# Antibody mutations at the surface of a HicA family toxin

The target is an addiction module toxin of the HicA family, from Bacteria candidate phyla.

Target sequence: MKPINAEKLIKILRKHGFIVSRQKGSHMIWKNLATNTIVPVPLHGKSKPIPIGTLLAIIKQSKISKEEFKP

Starting antibody Fv, numbered sequentially along each chain: VH: EVQLLESGGGVVQPGGSLRLSCAASGFTFSEDTMNWVRQAPGRGLEWVSAIQGVSGRSYYADSVKGRFTISRDNSKNTLYLQMNSLRAEDTAVYYCAKLSLLESGGDYGNTIGYWGQGTLVTVSS VL: DIVMTQSPLSLPVTPGEPASISCRSSQSLSKSGEYEQLDWYLQKPGQSPQLLIYLVSKRASGVPDRFSGSGSGTDFTLKISRVEAEDVGVYYCMQLQQYPFTFGQGTRLEIK

Predicted starting complex, target first:
Amino acid sequence: MKPINAEKLIKILRKHGFIVSRQKGSHMIWKNLATNTIVPVPLHGKSKPIPIGTLLAIIKQSKISKEEFKP
Amino acid sequence: EVQLLESGGGVVQPGGSLRLSCAASGFTFSEDTMNWVRQAPGRGLEWVSAIQGVSGRSYYADSVKGRFTISRDNSKNTLYLQMNSLRAEDTAVYYCAKLSLLESGGDYGNTIGYWGQGTLVTVSS
Amino acid sequence: DIVMTQSPLSLPVTPGEPASISCRSSQSLSKSGEYEQLDWYLQKPGQSPQLLIYLVSKRASGVPDRFSGSGSGTDFTLKISRVEAEDVGVYYCMQLQQYPFTFGQGTRLEIK
Repeated sequence: MKPINAEKLIKILRKHGFIVSRQKGSHMIWKNLATNTIVPVPLHGKSKPIPIGTLLAIIKQSKISKEEFKP
Repeated sequence: EVQLLESGGGVVQPGGSLRLSCAASGFTFSEDTMNWVRQAPGRGLEWVSAIQGVSGRSYYADSVKGRFTISRDNSKNTLYLQMNSLRAEDTAVYYCAKLSLLESGGDYGNTIGYWGQGTLVTVSS
Repeated sequence: DIVMTQSPLSLPVTPGEPASISCRSSQSLSKSGEYEQLDWYLQKPGQSPQLLIYLVSKRASGVPDRFSGSGSGTDFTLKISRVEAEDVGVYYCMQLQQYPFTFGQGTRLEIK
């Protein structure tokens, strides 16, 4: 799994119907309006890579296929 | 620039069918949820349906469930609305509408940023 | 479903005067600190709707600052500080908090 930045992660979440529902501390809380699935995403610079462990946790919580996150 | 161009409207008898199309350009079509919104002559706006960018998940107003099917072809940048079992009440201008993610001051909005010009559907015997 | 109710439905205004439009939702749009997905749209005569305000109070690009939005929970307001002739049309509030998305009935603003 290659690192991706927050901008690419946001595009993938949007493709799958997520919106930003609120902020909780240092995290933006993404929510799928259709399924009510919740994904906390750390607030960092748009161009900075997301740490691999954090990315894997986000992918798991989102219930989006890992294949969507490949380059 | 974002452009949304609807087509496929026309006159059809009650019980008939029509398929609307919306050609999209100026943005990455697969990233955004697309919507149909309609407006009966002299009436207000009514949200009809939405479809997510890639999941195929779709949602409908109760007034059209079971009769209308929204779909998209991301390879052709085209949104569709298949309308079956049409009724007089379905007479309206149908707008293609794009949801946008807008940011202001660290806050995020999920909003209809762009609308097409509309296509008229008339259901008349 | 969240029902959006606008008042007034017809709003005659003298140019240069302020205008105020109310929008009420049948249930709160703000739960546990969620952003309130409440938009205002203007449909000028013969045109498609255009976005004016999103997130209750944020002006869309190119929208003059005489337009302002406010409110929270179930009660929302659009204000025009000084109505101009180009502001004529029908104003709609819309919630995008949950499916199905729903509009208010519209408020027709006219110059008297």

All structures and binding changes here come from a prediction model, and none was measured in the lab.

## Light CDR3 and the heavy-chain loops

What does light Phe101Tyr do to the starting design in round 1?

It is predicted to be harmless, and the starting design remains the parent (the best design so far, on which the next mutation is made). Light Phe101, in CDR3, rests against Leu33 in a loop of the target, and tyrosine does the same. Light Glu34 also picks up contact with the target's Ser21. The ring probably supplies what the leucine needs, with the added hydroxyl contributing little.

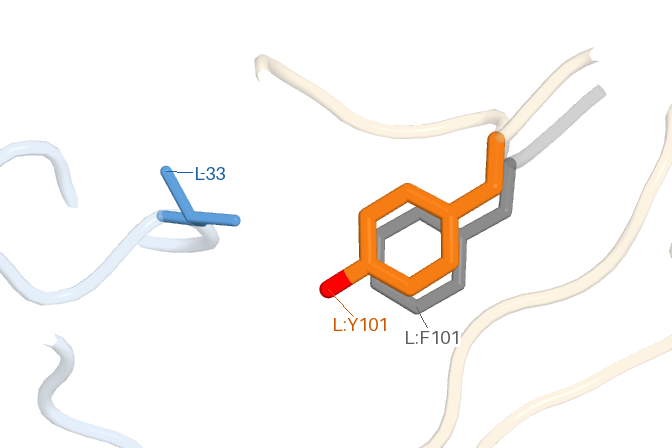
Light Phe101Tyr beside the target's Leu33, with the old side chain in gray, the new one in orange and target residues in blue. In every panel, a dashed line is a polar contact in that particular model; some don't hold up in repeat predictions, and the text doesn't count them.

How does the pair heavy Tyr59Phe/Leu101Ile fare in round 2?

It ranks worse than the parent and is dropped. In the parent, heavy Tyr59 in CDR2 lies against the target's Ala34, and heavy Leu101 in CDR3 against Arg14 of the target's helix. The mutant cannot be placed reliably on the target, so its contacts are unknown. Both changes look mild, one removing a hydroxyl and the other moving a branch closer to the backbone, but either or both could be responsible.

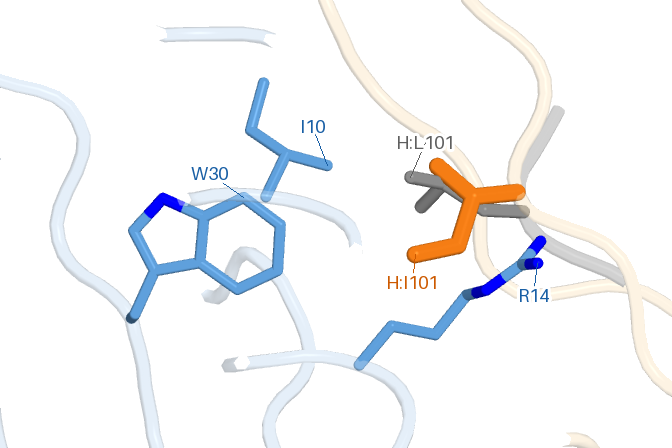
Heavy Leu101Ile, shown with the target's Ile10, Arg14 and Trp30.

What happens when round 3 introduces light Tyr99Ser?

The modelled interaction gets weaker, so tyrosine stays. Light Tyr99 sits in CDR3 and shares the target's Leu33 with light Phe101. The serine variant yields no dependable binding geometry. A likely explanation is that such a small, polar side chain cannot replace the broad surface that the ring offers to leucine.

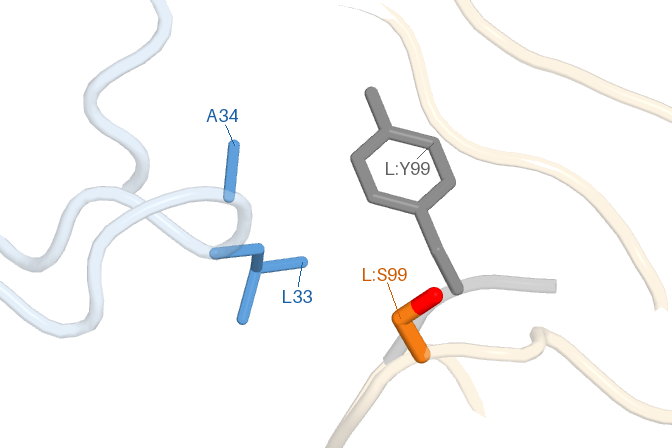
Light Tyr99Ser, shown with the target's Leu33 and Ala34.

Where does round 4, heavy Glu31Trp/light Tyr99Met, stand against the parent?

It scores far below, and neither mutation is kept. Heavy Glu31, in CDR1, forms a salt bridge with the target's Arg14 and lies against Lys11 and Lys15, an acid well matched to a basic stretch of helix. Tryptophan replaces that charge with bulk, while methionine removes the light-chain ring beside the target's Leu33. Both are plausible costs, but they were made together and the modelled complex is too uncertain to separate them.

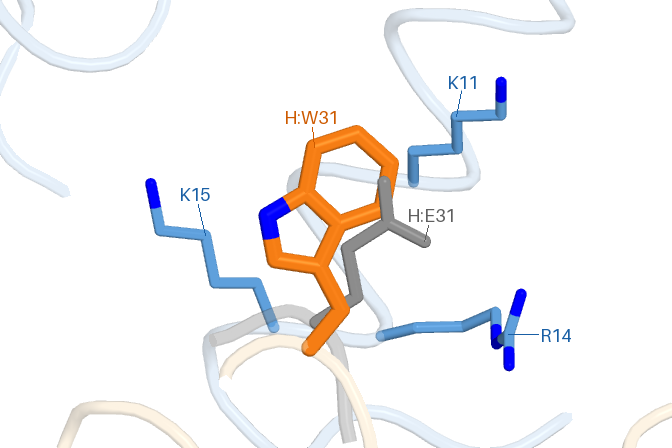
Heavy Glu31Trp, shown with the target's Lys11, Arg14 and Lys15.

And light Tyr99Arg, in round 5?

Predicted affinity decreases, leaving the parent unchanged. Again the model finds no convincing arrangement of the complex. Arginine is large, but it is flexible and charged, a poor substitute for a ring against the target's hydrophobic Leu33. Together with the serine result, this suggests that the position needs more than size alone.

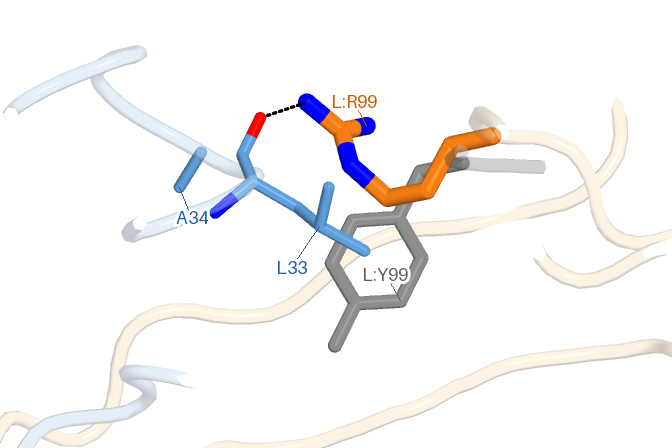
Light Tyr99Arg, shown with the target's Leu33 and Ala34.

## Heavy CDR2

What is the effect of heavy Arg57Tyr in round 6?

The mutation is predicted to be helpful, and this design becomes the parent. The arginine only grazed the target's Asn32, Ala34 and Thr35. Tyrosine settles against Thr35, and nearby heavy Gln52 gains a hydrogen bond to the target's Asn32. A rigid ring may cover this uncharged loop better than a long, mobile side chain does.

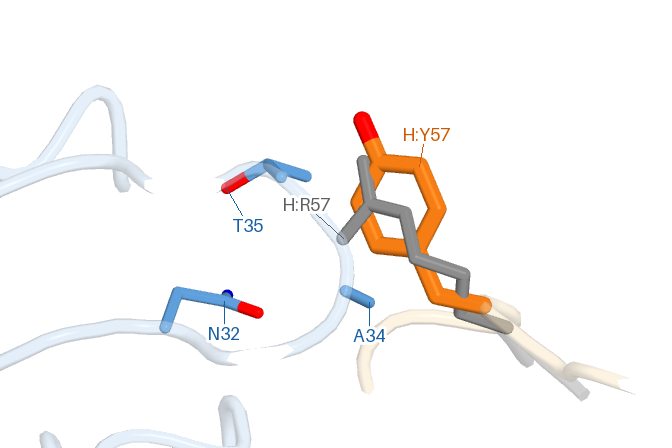
Heavy Arg57Tyr, shown with the target's Asn32, Ala34 and Thr35.

## Light CDR1 and heavy CDR3

How does light Gln37Arg compare in round 7?

Predicted affinity increases, and the arginine is carried forward alongside heavy Tyr57. Light Gln37, in CDR1, made only glancing contact with Ile19 and Val20 on a strand of the target. Arginine lies against Ile19, and heavy Asn110 gains a hydrogen bond to the backbone of the target's Val20. No salt bridge appears, so the benefit may come from the longer side chain's reach and the adjustment around it. Added positive charge is evidently not always penalized, even on this lysine-rich target.

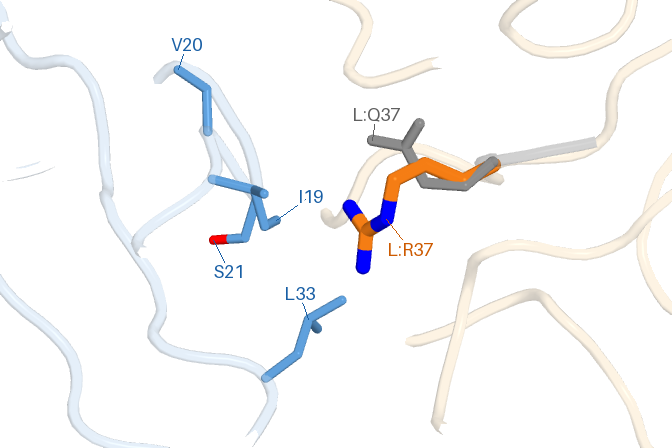
Light Gln37Arg, shown with the target's Ile19, Val20, Ser21 and Leu33.

What comes of light Tyr35Phe in round 8?

It ranks level with the parent and is not adopted. Light Tyr35 lies along the target's Val20, Ser21 and Arg22, with a backbone-to-backbone hydrogen bond to Ser21. Phenylalanine keeps all of this and also reaches Gln23. The backbones of heavy Gly106 and Tyr108 gain hydrogen bonds to that glutamine, and heavy Tyr59 gains one to the backbone of the target's Ala34. The hydroxyl seems dispensable, and the extra contacts bring no clear predicted gain.

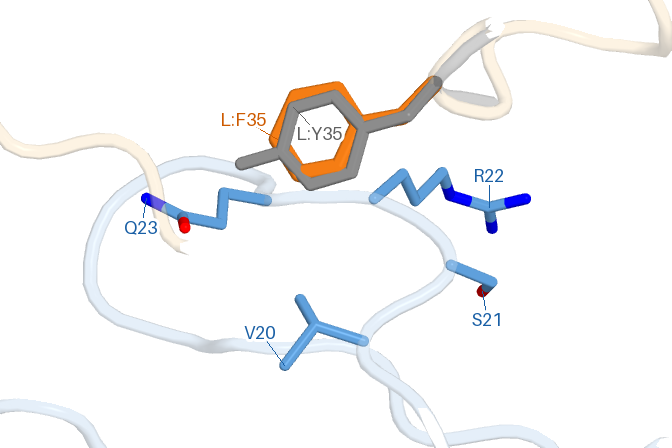
Light Tyr35Phe, shown with the target's Val20, Ser21, Arg22 and Gln23.

How does the model respond to heavy Tyr108Met in round 9?

Predicted affinity is essentially unchanged, and the parent keeps its tyrosine. This CDR3 residue covers the target's Val20 and Met28, and methionine covers both as well. Elsewhere, light Glu34 loses contact with the target's Ser21, and light Arg37 with Ile19, at no evident cost. A sizeable hydrophobic side chain appears to be enough at heavy 108, with or without a ring.

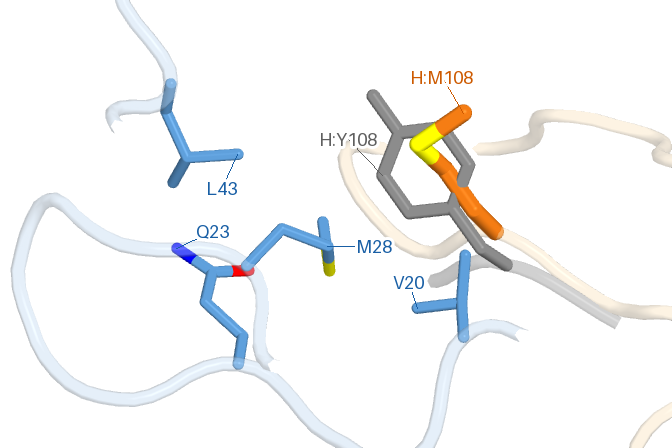
Heavy Tyr108Met, shown with the target's Val20, Gln23, Met28 and Leu43.

What about light Gly33Asn in round 10?

The modelled interaction holds steady, so the mutation is set aside. Glycine at this CDR1 position only brushes the target's Ser21 and Arg22, and asparagine engages them no more closely. The position seems to lie on the rim of the interface, where a small polar side chain fits but finds no partner.

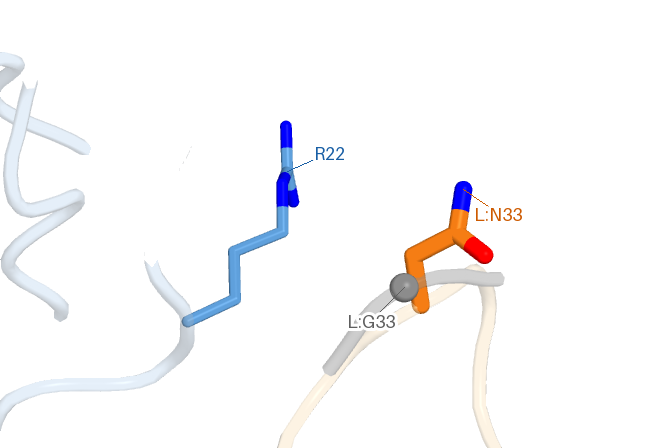
Light Gly33Asn, shown with the target's Arg22.

How does round 11, heavy Asp107Ile/light Tyr35Phe, turn out?

It scores above the parent, and both mutations are carried forward. Heavy Asp107, in CDR3, had no consistent contact with the target, whereas isoleucine rests against Gln23. Light Phe35 again extends to Gln23, and the backbones of heavy Gly106 and Tyr108 again hydrogen-bond to it. Heavy Leu101 gains contact with the target's Arg14, while heavy Tyr108 moves off Val20.

Light Tyr35Phe alone made no difference on this same parent in round 8, although it produced those hydrogen bonds too. That points to the isoleucine, alone or in concert with the phenylalanine. Plausibly, a nonpolar side chain fits against the glutamine's carbon chain better than an aspartate that favors water.

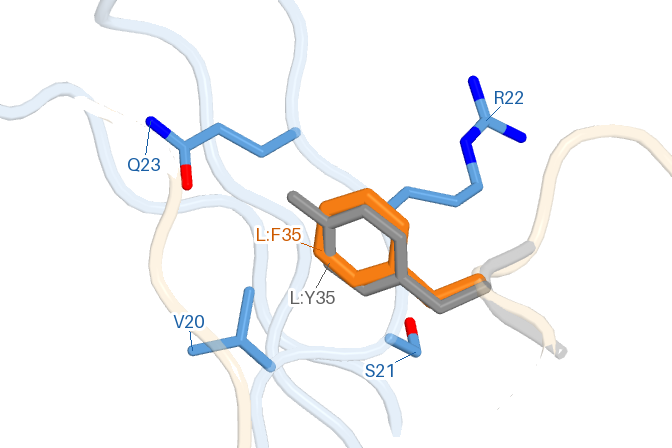
Light Tyr35Phe, shown with the target's Val20, Ser21, Arg22 and Gln23.

## The light-chain loops

What does light Phe101Tyr do on this newer parent, in round 12?

As in round 1, it is predicted to be harmless, and phenylalanine is retained. This time the tyrosine only skims the target's Leu33, where phenylalanine sat against it. Since the looser contact carries no clear penalty, a close fit at light 101 may not be critical.

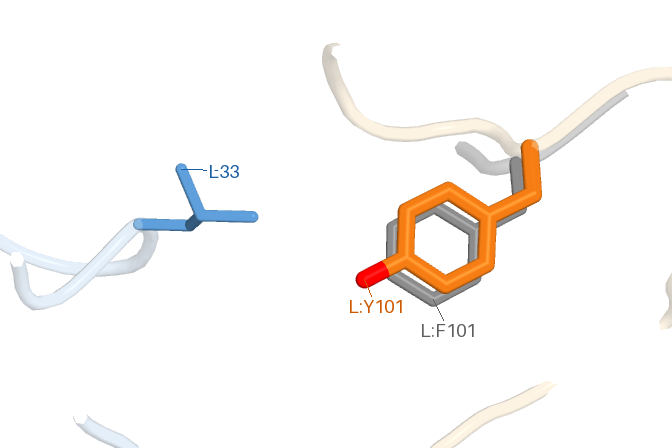
Light Phe101Tyr, shown with the target's Leu33.

What follows from light Phe35Asp in round 13?

The design scores about even with the parent, which stays in place. Aspartate preserves the backbone hydrogen bond to the target's Ser21 and the contacts with Ser21 and Arg22. It gives up the ring's packing on Val20 and Gln23, and instead hydrogen-bonds to the Gln23 backbone. New hydrogen bonds also join the light Gly33 backbone to the target's Arg22, and light Arg37 to the backbone of Val20. Meanwhile heavy Ile107 loses contact with the target's Gln23, and light Glu34 with Arg22.

The polar gains may offset the lost packing, which would also mean that the isoleucine's contact is replaceable. Tyrosine, phenylalanine and aspartate all share the backbone bond to Ser21, suggesting that it matters more than the side chain's identity.

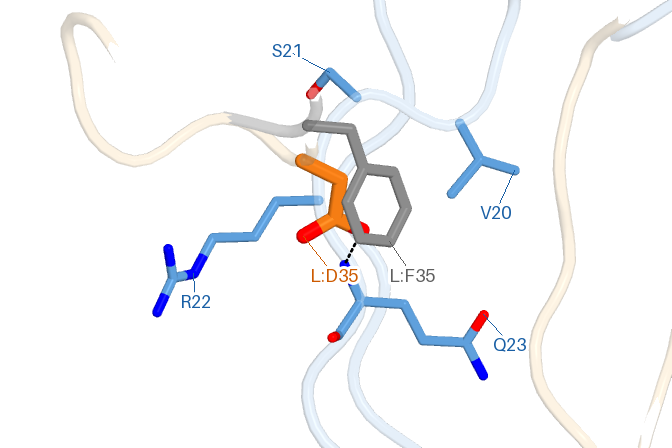
Light Phe35Asp, shown with the target's Val20, Ser21, Arg22 and Gln23.

How does light Tyr99Phe rank in round 14?

It ranks alongside the parent and is not taken up. Phenylalanine meets the target's Leu33 just as tyrosine does. Serine and arginine each lowered predicted affinity here in the starting design, so the ring is probably the useful feature and the hydroxyl optional.

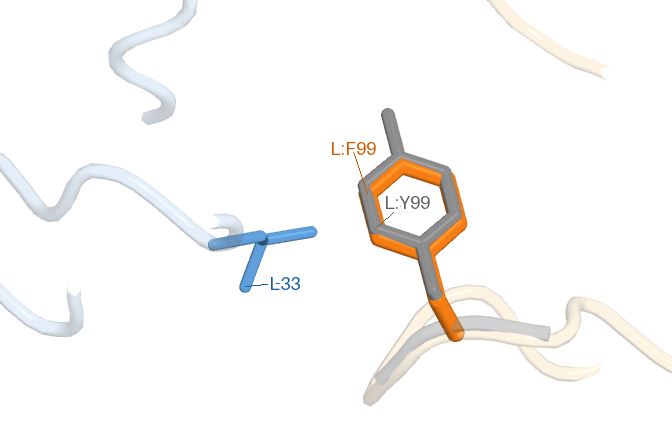
Light Tyr99Phe, shown with the target's Leu33.

## Heavy CDR3

What happens with heavy Tyr108Asn in round 15?

The modelled interaction gets much weaker, and the mutation is discarded. In this parent, heavy Tyr108 lies against the target's Met28 and Leu43, while its backbone hydrogen-bonds to Gln23. Asparagine loses all of that and touches only Val20. The losses spread along the heavy chain: Gly106 no longer bonds to the target's Gln23, Leu101 leaves Trp30, and Glu31 loses its backbone bond to Lys15. New hydrogen bonds from light Glu34 to the target's Ser21, and from light Arg37 to the Val20 backbone, do not compensate.

Methionine was tolerated here on an earlier parent. The likely problem is that asparagine is too short and polar to fill the hydrophobic patch and steady the loop.

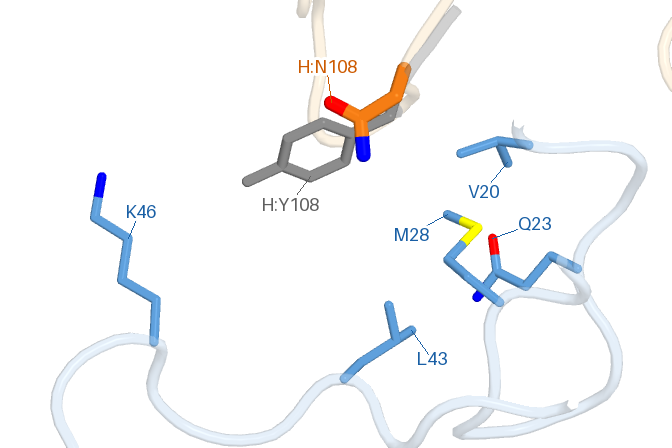
Heavy Tyr108Asn, shown with the target's Val20, Gln23, Met28, Leu43 and Lys46.

## The whole interface

The best design is the one from round 11, carrying heavy Arg57Tyr/Asp107Ile and light Tyr35Phe/Gln37Arg. It ranks far better than the starting design, and its interface is predicted with confidence.

Final design: VH: EVQLLESGGGVVQPGGSLRLSCAASGFTFSEDTMNWVRQAPGRGLEWVSAIQGVSGYSYYADSVKGRFTISRDNSKNTLYLQMNSLRAEDTAVYYCAKLSLLESGGIYGNTIGYWGQGTLVTVSS VL: DIVMTQSPLSLPVTPGEPASISCRSSQSLSKSGEFERLDWYLQKPGQSPQLLIYLVSKRASGVPDRFSGSGSGTDFTLKISRVEAEDVGVYYCMQLQQYPFTFGQGTRLEIK

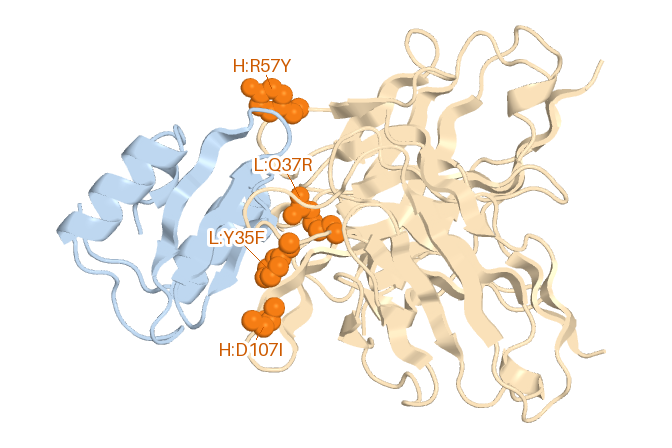
The whole final complex, with the target in pale blue, the binder in pale orange and the side chains that differ from the start as orange spheres.

## What the target wants from a binder

At the target's Met28 and Leu43, the predictions favor a large hydrophobic side chain from heavy 108, such as tyrosine or methionine. At the target's Leu33 they favor an aromatic ring from light 99, while light 101 accepts either phenylalanine or tyrosine.

Along the target's strand from Ile19 to Gln23, they favor arginine at light 37 and isoleucine at heavy 107, the latter tested only with light Phe35. Light 35 takes a ring or an aspartate, each keeping the backbone bond to the target's Ser21. Against the target's Ala34 and Thr35, tyrosine at heavy 57 is preferred to arginine.

At the target's helix, the modelled interface relies on salt bridges from heavy Glu31 and Asp32 to Arg14, and on backbone bonds from heavy Glu31, Gly53 and Val54 to Lys15. None of these residues was mutated alone, so keeping them is a cautious reading of the structure.

The predictions argue against asparagine at heavy 108 and against serine or arginine at light 99. They also disfavor the pairs heavy Tyr59Phe/Leu101Ile and heavy Glu31Trp/light Tyr99Met. Overall, they favor preserving the hydrophobic contacts and giving loosely engaged positions a side chain that can reach the target and lie against it.